# Nanobody substitutions at a helical site on a Shinella DUF982 protein

The site on this Shinella DUF982 domain-containing protein posed a mixed chemical problem: a binder had to cover exposed nonpolar side chains on helices while accommodating the polar and charged groups around them. All structures and binding changes described here were computed predictions, not experimental observations.

Target sequence: MRVPVLVDWPASVIVNLDELGGPQIVGSTREAAFLLMQFWPTRRGQAFGEALRLCADALDAHVDPKVARRAFLKAAEEAGIVVRLH

Starting nanobody sequence: EVQLVESGGGVVQPGGSLRLSCAASGFTFSKYNLYWYRQAAGIERELIASILLFDMIYYVDSVKGRFTISRDNSENTMYLQMNSLRAEDTGLYYCASTSGYGGPKTENIKYWGQGTLVTVSS

Structure prediction before any mutation:
């Protein structure tokens, strides 16, 4: 089993994934990459593709995790699954 | 040409173990999400385990704790260690890979092996 060594996100993103029983709190790039690869509801969006690329780059330490977080949020908005907190 | 070839299936008694292998040619395993599926008679193929990029691993509940997925990128080979086998594990086992960013739904699978048969019987 591999232990993540990447810095966690400064604030979580919450996404609603019906296959996983509803809201998922995403606080790291590794969690984001997992959901994008395994459970994402659509695979054809431009923001989805960018999020996969940037999350992968962040896991390889080529990109700041905050950049991956922004890309993940955009992908979640594209898929219509963001859980908004005020 | 991309080919996936499963091996290691056989007949085993309940409680026994088998190790399946999936050897690939024509592409590099380390760049793709990889999966094991199984198909029992009269049932659609079902996903049982995923090994994703960055070694992220997923198991369906029915095999958690009994099956272990792994890969050896230097040998371009994926494995499924199956312990504590039950009669309901009987079926044809397939390795599979998506193209690009596709997920584990069968319509997204680009490459399938021909399968290896596992029979769990007294």
């Amino acid at each position: 089993m591999r232990v993540p060594v990447l810095v966690d996100w400064p604030a979580s993103v919450i996404v609603n994934l019906d296959e996983l029983g509803g809201p998922q709190i995403v606080g790291s790039t590794r969690e984001a990459a997992f959901l994008l690869m395994q459970f994402w509801p659509t695979r054809r969006g431009q923001a989805f593709g960018e999020a996969l690329r940037l999350c992968a780059d962040a896991l390889d330490a080529h990109v700041d995790p905050k950049v991956a977080r922004r890309a993940f949020l955009k992908a979640a908005e594209e898929a219509g699954i963001v859980v908004r907190l005020h | 040409e991309v080919q996936l070839v499963e091996s290691g299936g056989g007949v085993v008694q309940p409680g026994g173990s088998l190790r399946l292998s999936c050897a690939a040619s024509g592409f590099t395993f380390s760049k793709y999400n990889l999966y094991w599926y199984r198909q029992a008679a009269g049932i659609e193929r079902e996903l049982i385990a995923s090994i994703l990029l960055f070694d992220m691993i997923y198991y369906v509940d029915s095999v958690k704790g009994r099956f272990t997925i792994s890969r050896d990128n230097s040998e371009n080979t994926m494995y499924l260690q199956m312990n504590s086998l039950r009669a309901e594990d009987t079926g044809l086992y397939y390795c599979a890979s998506t193209s690009g960013y596709g997920g584990p739904k069968t319509e997204n699978i680009k490459y399938w092996g021909q399968g290896t048969l596992v029979t769990v019987s007294s």

Residues were numbered sequentially along each chain, not by an antibody scheme. Initially, the binder's CDR2 loop made most of the contacts, around target Phe34, Met37 and Gln38, while CDR3 reached target Gln38 and Leu52.

(1) The p.Gly103Ser substitution seemed to help predicted binding and was carried forward. In CDR3, glycine had grazed target Met37 and Arg43, while serine lightly touched Glu19, Met37, Gln38 and Trp40. These marginal contacts did not explain the gain.

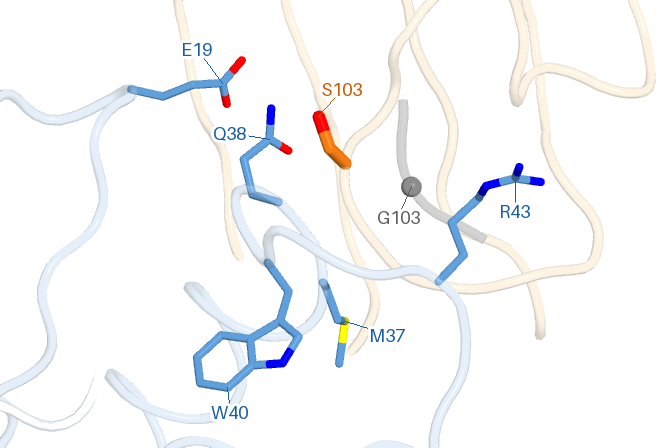
The p.Gly103Ser site, with the old residue in gray, the new one in orange, and target Glu19, Met37, Gln38, Trp40 and Arg43 in blue. The close-ups each come from a single predicted structure, whose polar contacts are dashed; the text goes by what most predictions agree on, which may be fewer bonds.

(2) With p.Met56Phe, predicted binding was greatly weakened relative to the best design so far. The CDR2 methionine had rested against target Arg30, Ala33, Phe34 and Met37. Phenylalanine lost Ala33, and binder Phe54 lost its packing against target Asp60. A rigid ring probably fitted this helix face less well than a flexible chain, and methionine was kept.

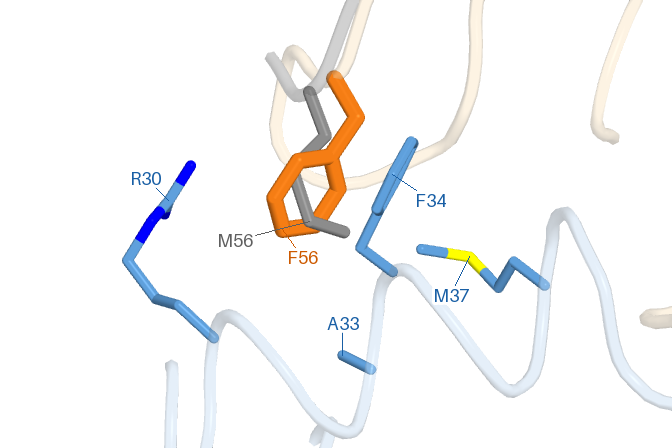
The p.Met56Phe site with target Arg30, Ala33, Phe34 and Met37.

(3) The modelled interface of p.Ser103Tyr was likely worse than that of the best design so far. Where serine had made only glancing contacts, tyrosine hydrogen-bonded to the backbone of target Trp40 and packed against Trp40 and Arg43. Binder Tyr101 also gained target Met37 and Ala56. The added contacts left the decline unexplained, and serine stayed.

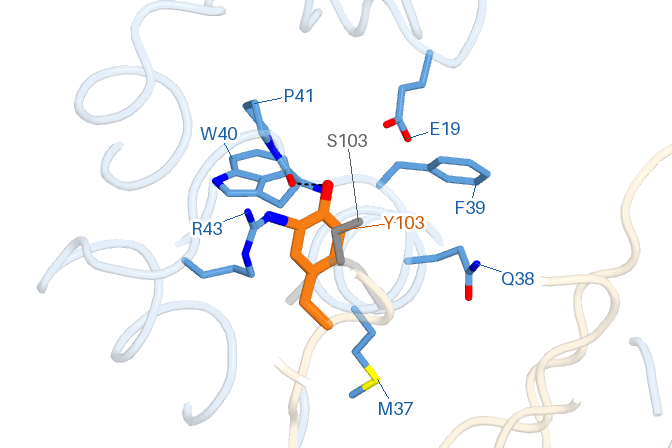
The p.Ser103Tyr site near target Trp40 and Arg43, with the old binder laid onto the new pose.

(4) For p.Phe54Trp/p.Pro104Phe, the model expected binding to fall. In CDR2, tryptophan retained phenylalanine's contacts with target Arg30, Met37, Ala56 and Leu59, and exchanged packing against Asp60 for a hydrogen bond. In CDR3, phenylalanine met target Gln38 as proline had. Binder Leu53 lost target Met37, perhaps displaced by the added bulk, but neither substitution could be singled out and both were dropped.

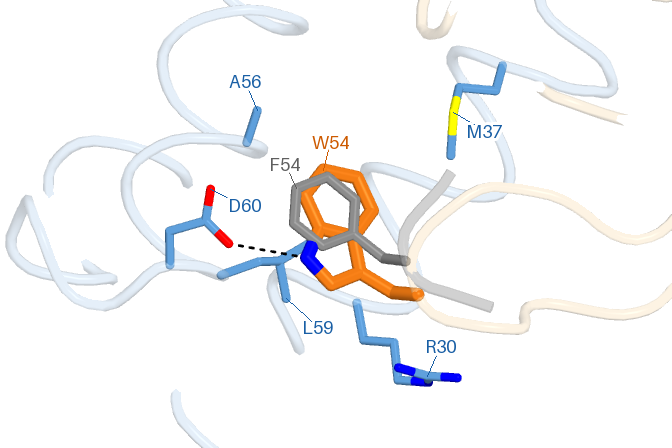
The p.Phe54Trp site with target Arg30, Met37, Ala56, Leu59 and Asp60.

(5) The predicted outcome of p.Ser50Ile was a large loss of affinity. The CDR2 serine had hydrogen-bonded to target Gln38, whereas this candidate could not be placed reliably on the target. Isoleucine lacks a hydroxyl and adds branched bulk, either of which may have disrupted that pairing. Serine was retained.

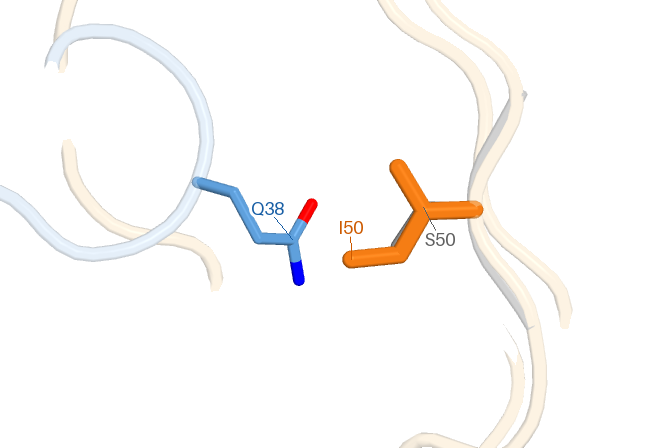
The p.Ser50Ile variant laid onto the earlier pose, beside target Gln38.

(6) The p.Asp55Asn/p.Tyr101Trp/p.Thr106Ser combination seemed to hurt predicted binding and was set aside. In CDR3, Tyr101 had packed against target Phe48 and Leu52, but tryptophan only brushed these residues, Arg43 and Arg44. Binder position 55 still skimmed target Arg30, and position 106 still had no stable contact. A poorer fit of the larger ring was a plausible cause, although it was not isolated.

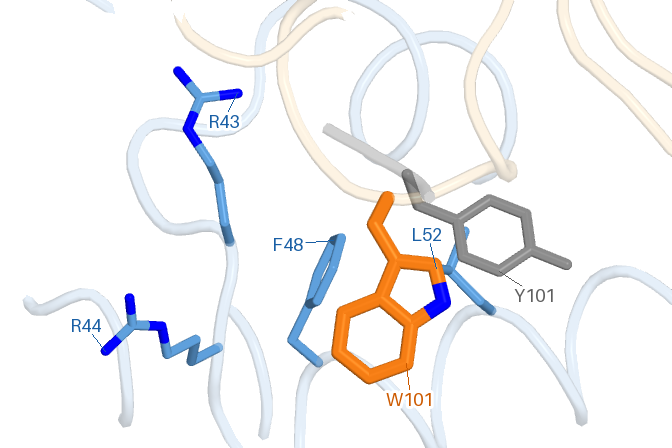
The p.Tyr101Trp site with target Arg43, Arg44, Phe48 and Leu52.

(7) With p.Ile57Tyr/p.Tyr101Val/p.Pro104Leu, computed binding was much weaker, and the candidate was discarded. Binder Ile57 in CDR2 had grazed target Phe34, Tyr101 had covered target Phe48 and Leu52, and Pro104 had met target Gln38. No dependable pose emerged afterward. Losing an aromatic ring and proline's rigidity may have unsettled CDR3, but the three effects were inseparable.

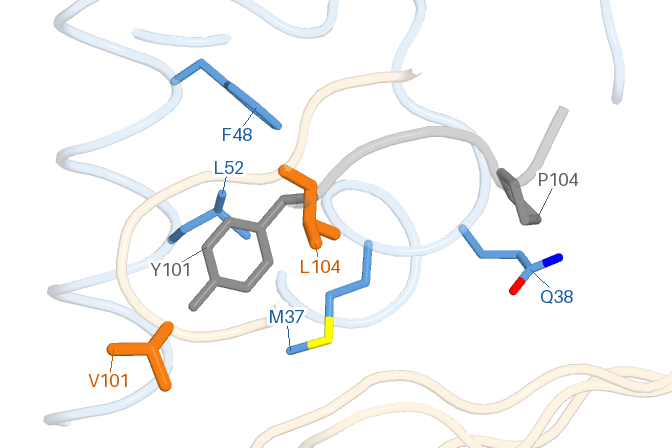
The p.Tyr101Val/p.Pro104Leu substitutions laid onto the earlier pose, with target Met37, Gln38, Phe48 and Leu52.

(8) The modelled interface of p.Asp55Asn/p.Gly100Met/p.Lys110Asp was likely better, and this candidate became the best design so far. In CDR3, Gly100 had made no lasting contact, whereas methionine reached target Leu52 and Ala56, a nonpolar patch suited to its chain. Binder position 55 still grazed target Arg30, and position 110 remained unengaged. Binder Tyr101 gained target Gly49. Target Arg43 lost binder Asn108 but gained packing from Ser103 and a hydrogen bond from the Gly102 backbone. This comparison alone could not apportion the benefit.

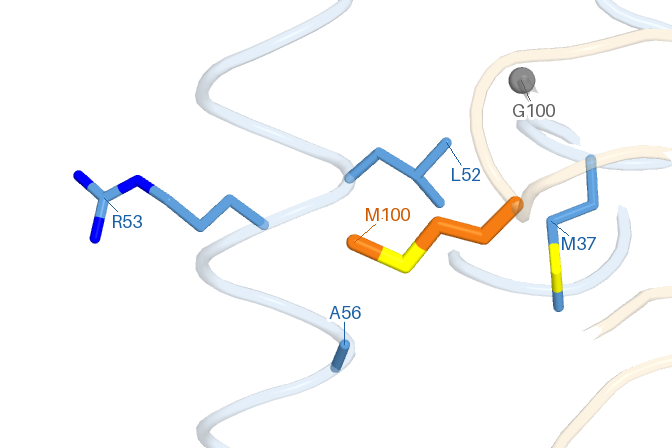
The p.Gly100Met site with target Met37, Leu52, Arg53 and Ala56, with the old binder laid onto the new pose.

(9) For p.Ser50His/p.Leu52Val/p.Tyr58Trp, the model expected binding to fall sharply. All three sites lay in CDR2: Ser50 had bonded to target Gln38, Leu52 had covered target Phe34 and Met37, and Tyr58 had lain against target Phe34, Gln38 and Phe39. The new complex was too uncertain to reveal which substitution mattered, and none was adopted.

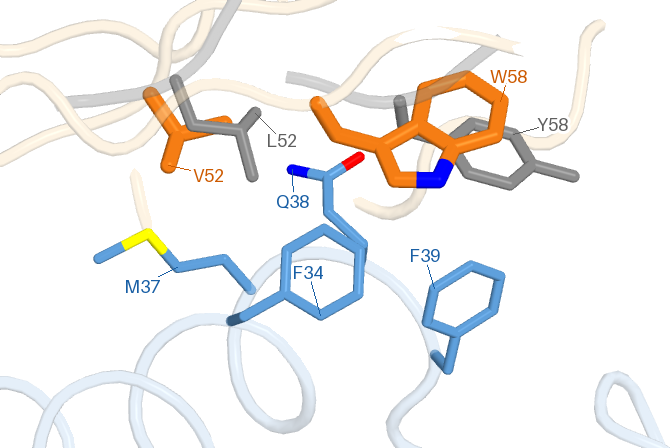
The p.Leu52Val/p.Tyr58Trp sites with target Phe34, Met37, Gln38 and Phe39.

(10) The prediction for p.Tyr35Thr/p.Tyr58Val/p.Pro104Ser was a large loss of affinity. Binder Tyr35 in CDR1 had lightly touched target Gln38, while Tyr58 and Pro104 had packed against it. Replacing all three rings with small side chains may have stripped the cover from this glutamine and nearby target Phe34 and Phe39. The candidate had no reliable pose and was dropped.

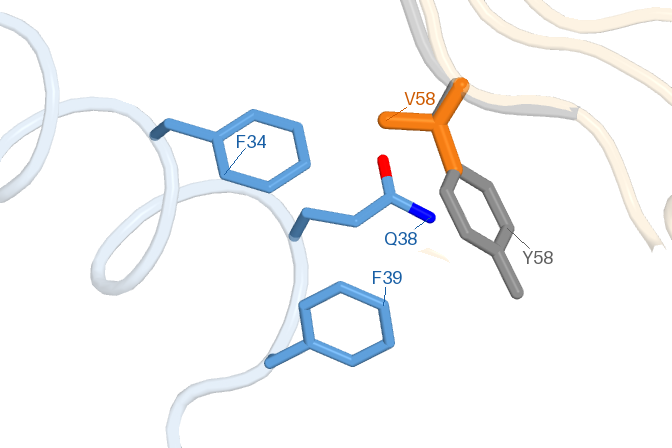
The p.Tyr58Val substitution laid onto the earlier pose, with target Phe34, Gln38 and Phe39.

(11) The p.Met100Gly reversion seemed to hurt predicted binding severely. Packing against target Leu52 and Ala56 disappeared, leaving only a faint contact with Arg43. The neighboring contacts gained in candidate 8 also went. Binder Tyr101 regained target Phe48, Asn108 regained target Arg43, and Gly102 formed a backbone hydrogen bond with target Leu36, but these did not compensate. This single substitution isolated the importance of Met100, which was kept, probably acting both to cover the patch and to position the loop.

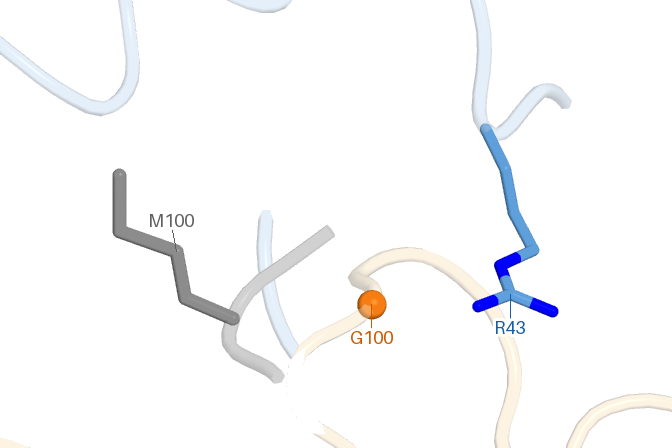
The p.Met100Gly site near target Arg43, with the old binder laid onto the new pose.

(12) With p.Tyr101Phe, predicted binding was essentially unchanged, and tyrosine stayed. Phenylalanine preserved packing against target Gly49 and Leu52 and, like binder Met100, gained target Arg53. The hydrogen bond from the position 101 backbone to target Arg43 was lost. The tyrosine hydroxyl therefore appeared dispensable.

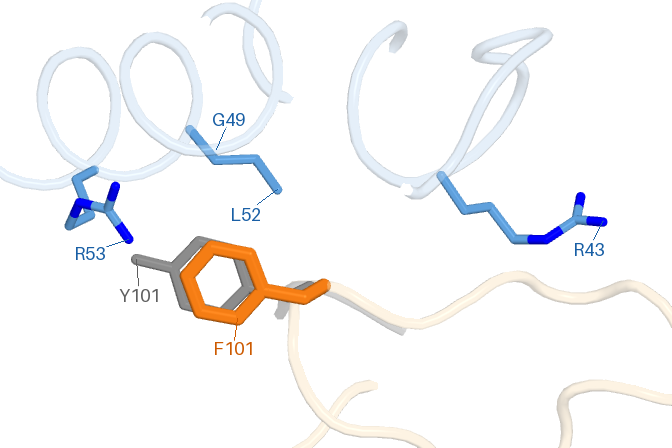
The p.Tyr101Phe site with target Arg43, Gly49, Leu52 and Arg53.

(13) The modelled interface of p.Tyr58Trp was likely on a par with that of the best design so far, which was retained. Tryptophan covered target Phe34, Gln38 and Phe39 just as tyrosine had, suggesting that either aromatic face sufficed. The loss in candidate 9 thus probably arose from its other substitutions or from the combination.

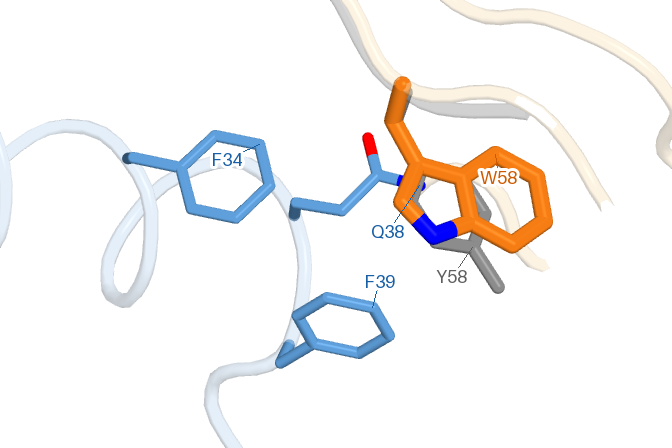
The p.Tyr58Trp site with target Phe34, Gln38 and Phe39.

(14) For p.Leu52Tyr/p.Phe54Tyr/p.Tyr58Leu, the model expected a steep fall in binding. These CDR2 substitutions enlarged the residue over target Phe34 and Met37, added a hydroxyl to the ring beside Ala56, Leu59 and Asp60, and removed the ring against Phe39. Any of them could have spoiled the fit, but no trustworthy pose was available to decide. All were rejected.

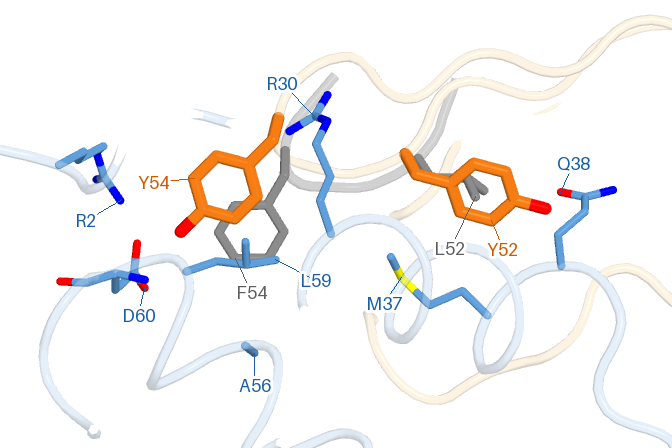
The p.Leu52Tyr/p.Phe54Tyr substitutions laid onto the earlier pose, near target Arg30, Met37, Gln38, Ala56, Leu59 and Asp60.

(15) The predicted outcome of p.Thr98Asn/p.Ser103Gly was a gain of affinity, and both CDR3 substitutions were carried forward. Position 98 had no persistent target contact before or after. Serine had packed against target Arg43, whereas glycine merely brushed Met37 and Arg43. Binder Gly102 lost its hydrogen bond to that arginine, but Met100 gained target Met37 and Tyr101 gained target Phe48. The loop may have settled more closely onto nonpolar surface, though neither substitution could be credited alone.

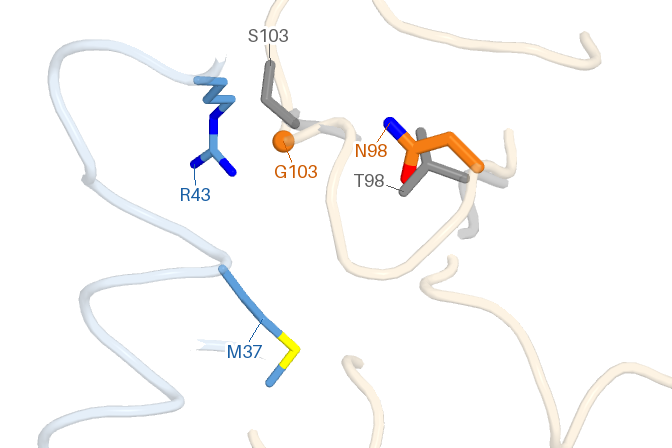
The p.Thr98Asn/p.Ser103Gly sites with target Met37 and Arg43.

(16) The p.Met56Leu/p.Ser99Asp/p.Met100Gly combination seemed to hurt predicted binding greatly and was not kept. Binder Leu56 retained target Arg30, Ala33 and Phe34 but lost Met37, which binder Leu53 picked up. Position 99 in CDR3 remained unengaged. At position 100, packing against target Met37, Leu52 and Ala56 gave way to marginal contacts. This echoed candidate 11, although the other substitutions may have contributed.

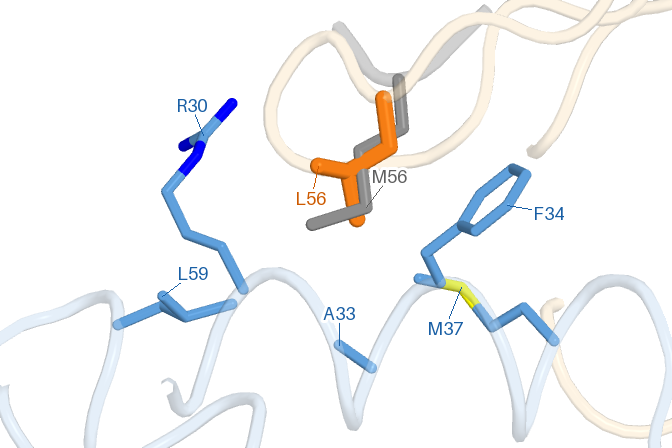
The p.Met56Leu site with target Arg30, Ala33, Phe34, Met37 and Leu59.

Candidate 15 was the best overall, differing from the start by p.Asp55Asn/p.Thr98Asn/p.Gly100Met/p.Lys110Asp. Its interface was modelled with confidence, and its predicted binding was far better than that of the starting nanobody.

Final sequence: EVQLVESGGGVVQPGGSLRLSCAASGFTFSKYNLYWYRQAAGIERELIASILLFNMIYYVDSVKGRFTISRDNSENTMYLQMNSLRAEDTGLYYCASNSMYGGPKTENIDYWGQGTLVTVSS

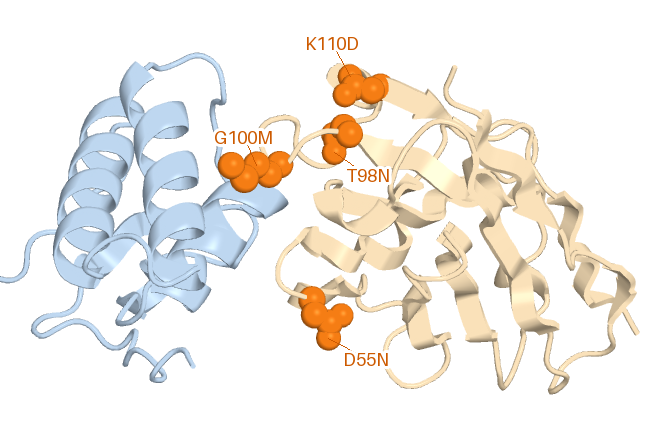
The final complex, with the target in pale blue, the binder in pale orange, and side chains that differ from the start as orange spheres.

The predictions favored a binder that covered the target's nonpolar helix faces with both loops. In CDR2, this meant a small hydrogen-bonding Ser50 opposite target Gln38, Leu52 and flexible Met56 over target Phe34 and Met37, Phe54 against target Ala56 and Leu59, and tyrosine or tryptophan at position 58. In CDR3, it meant Met100 across target Met37, Leu52 and Ala56, tyrosine or phenylalanine at 101, a small residue at 103, and Pro104 beside target Gln38. The preferences at binder positions 52, 54 and 104 were less certain because these were altered only in combinations. The predictions argued against isoleucine at 50, added rings at 56 or 103, and removing the side chain at 100, and they did not reliably reward extra contacts or hydrogen bonds.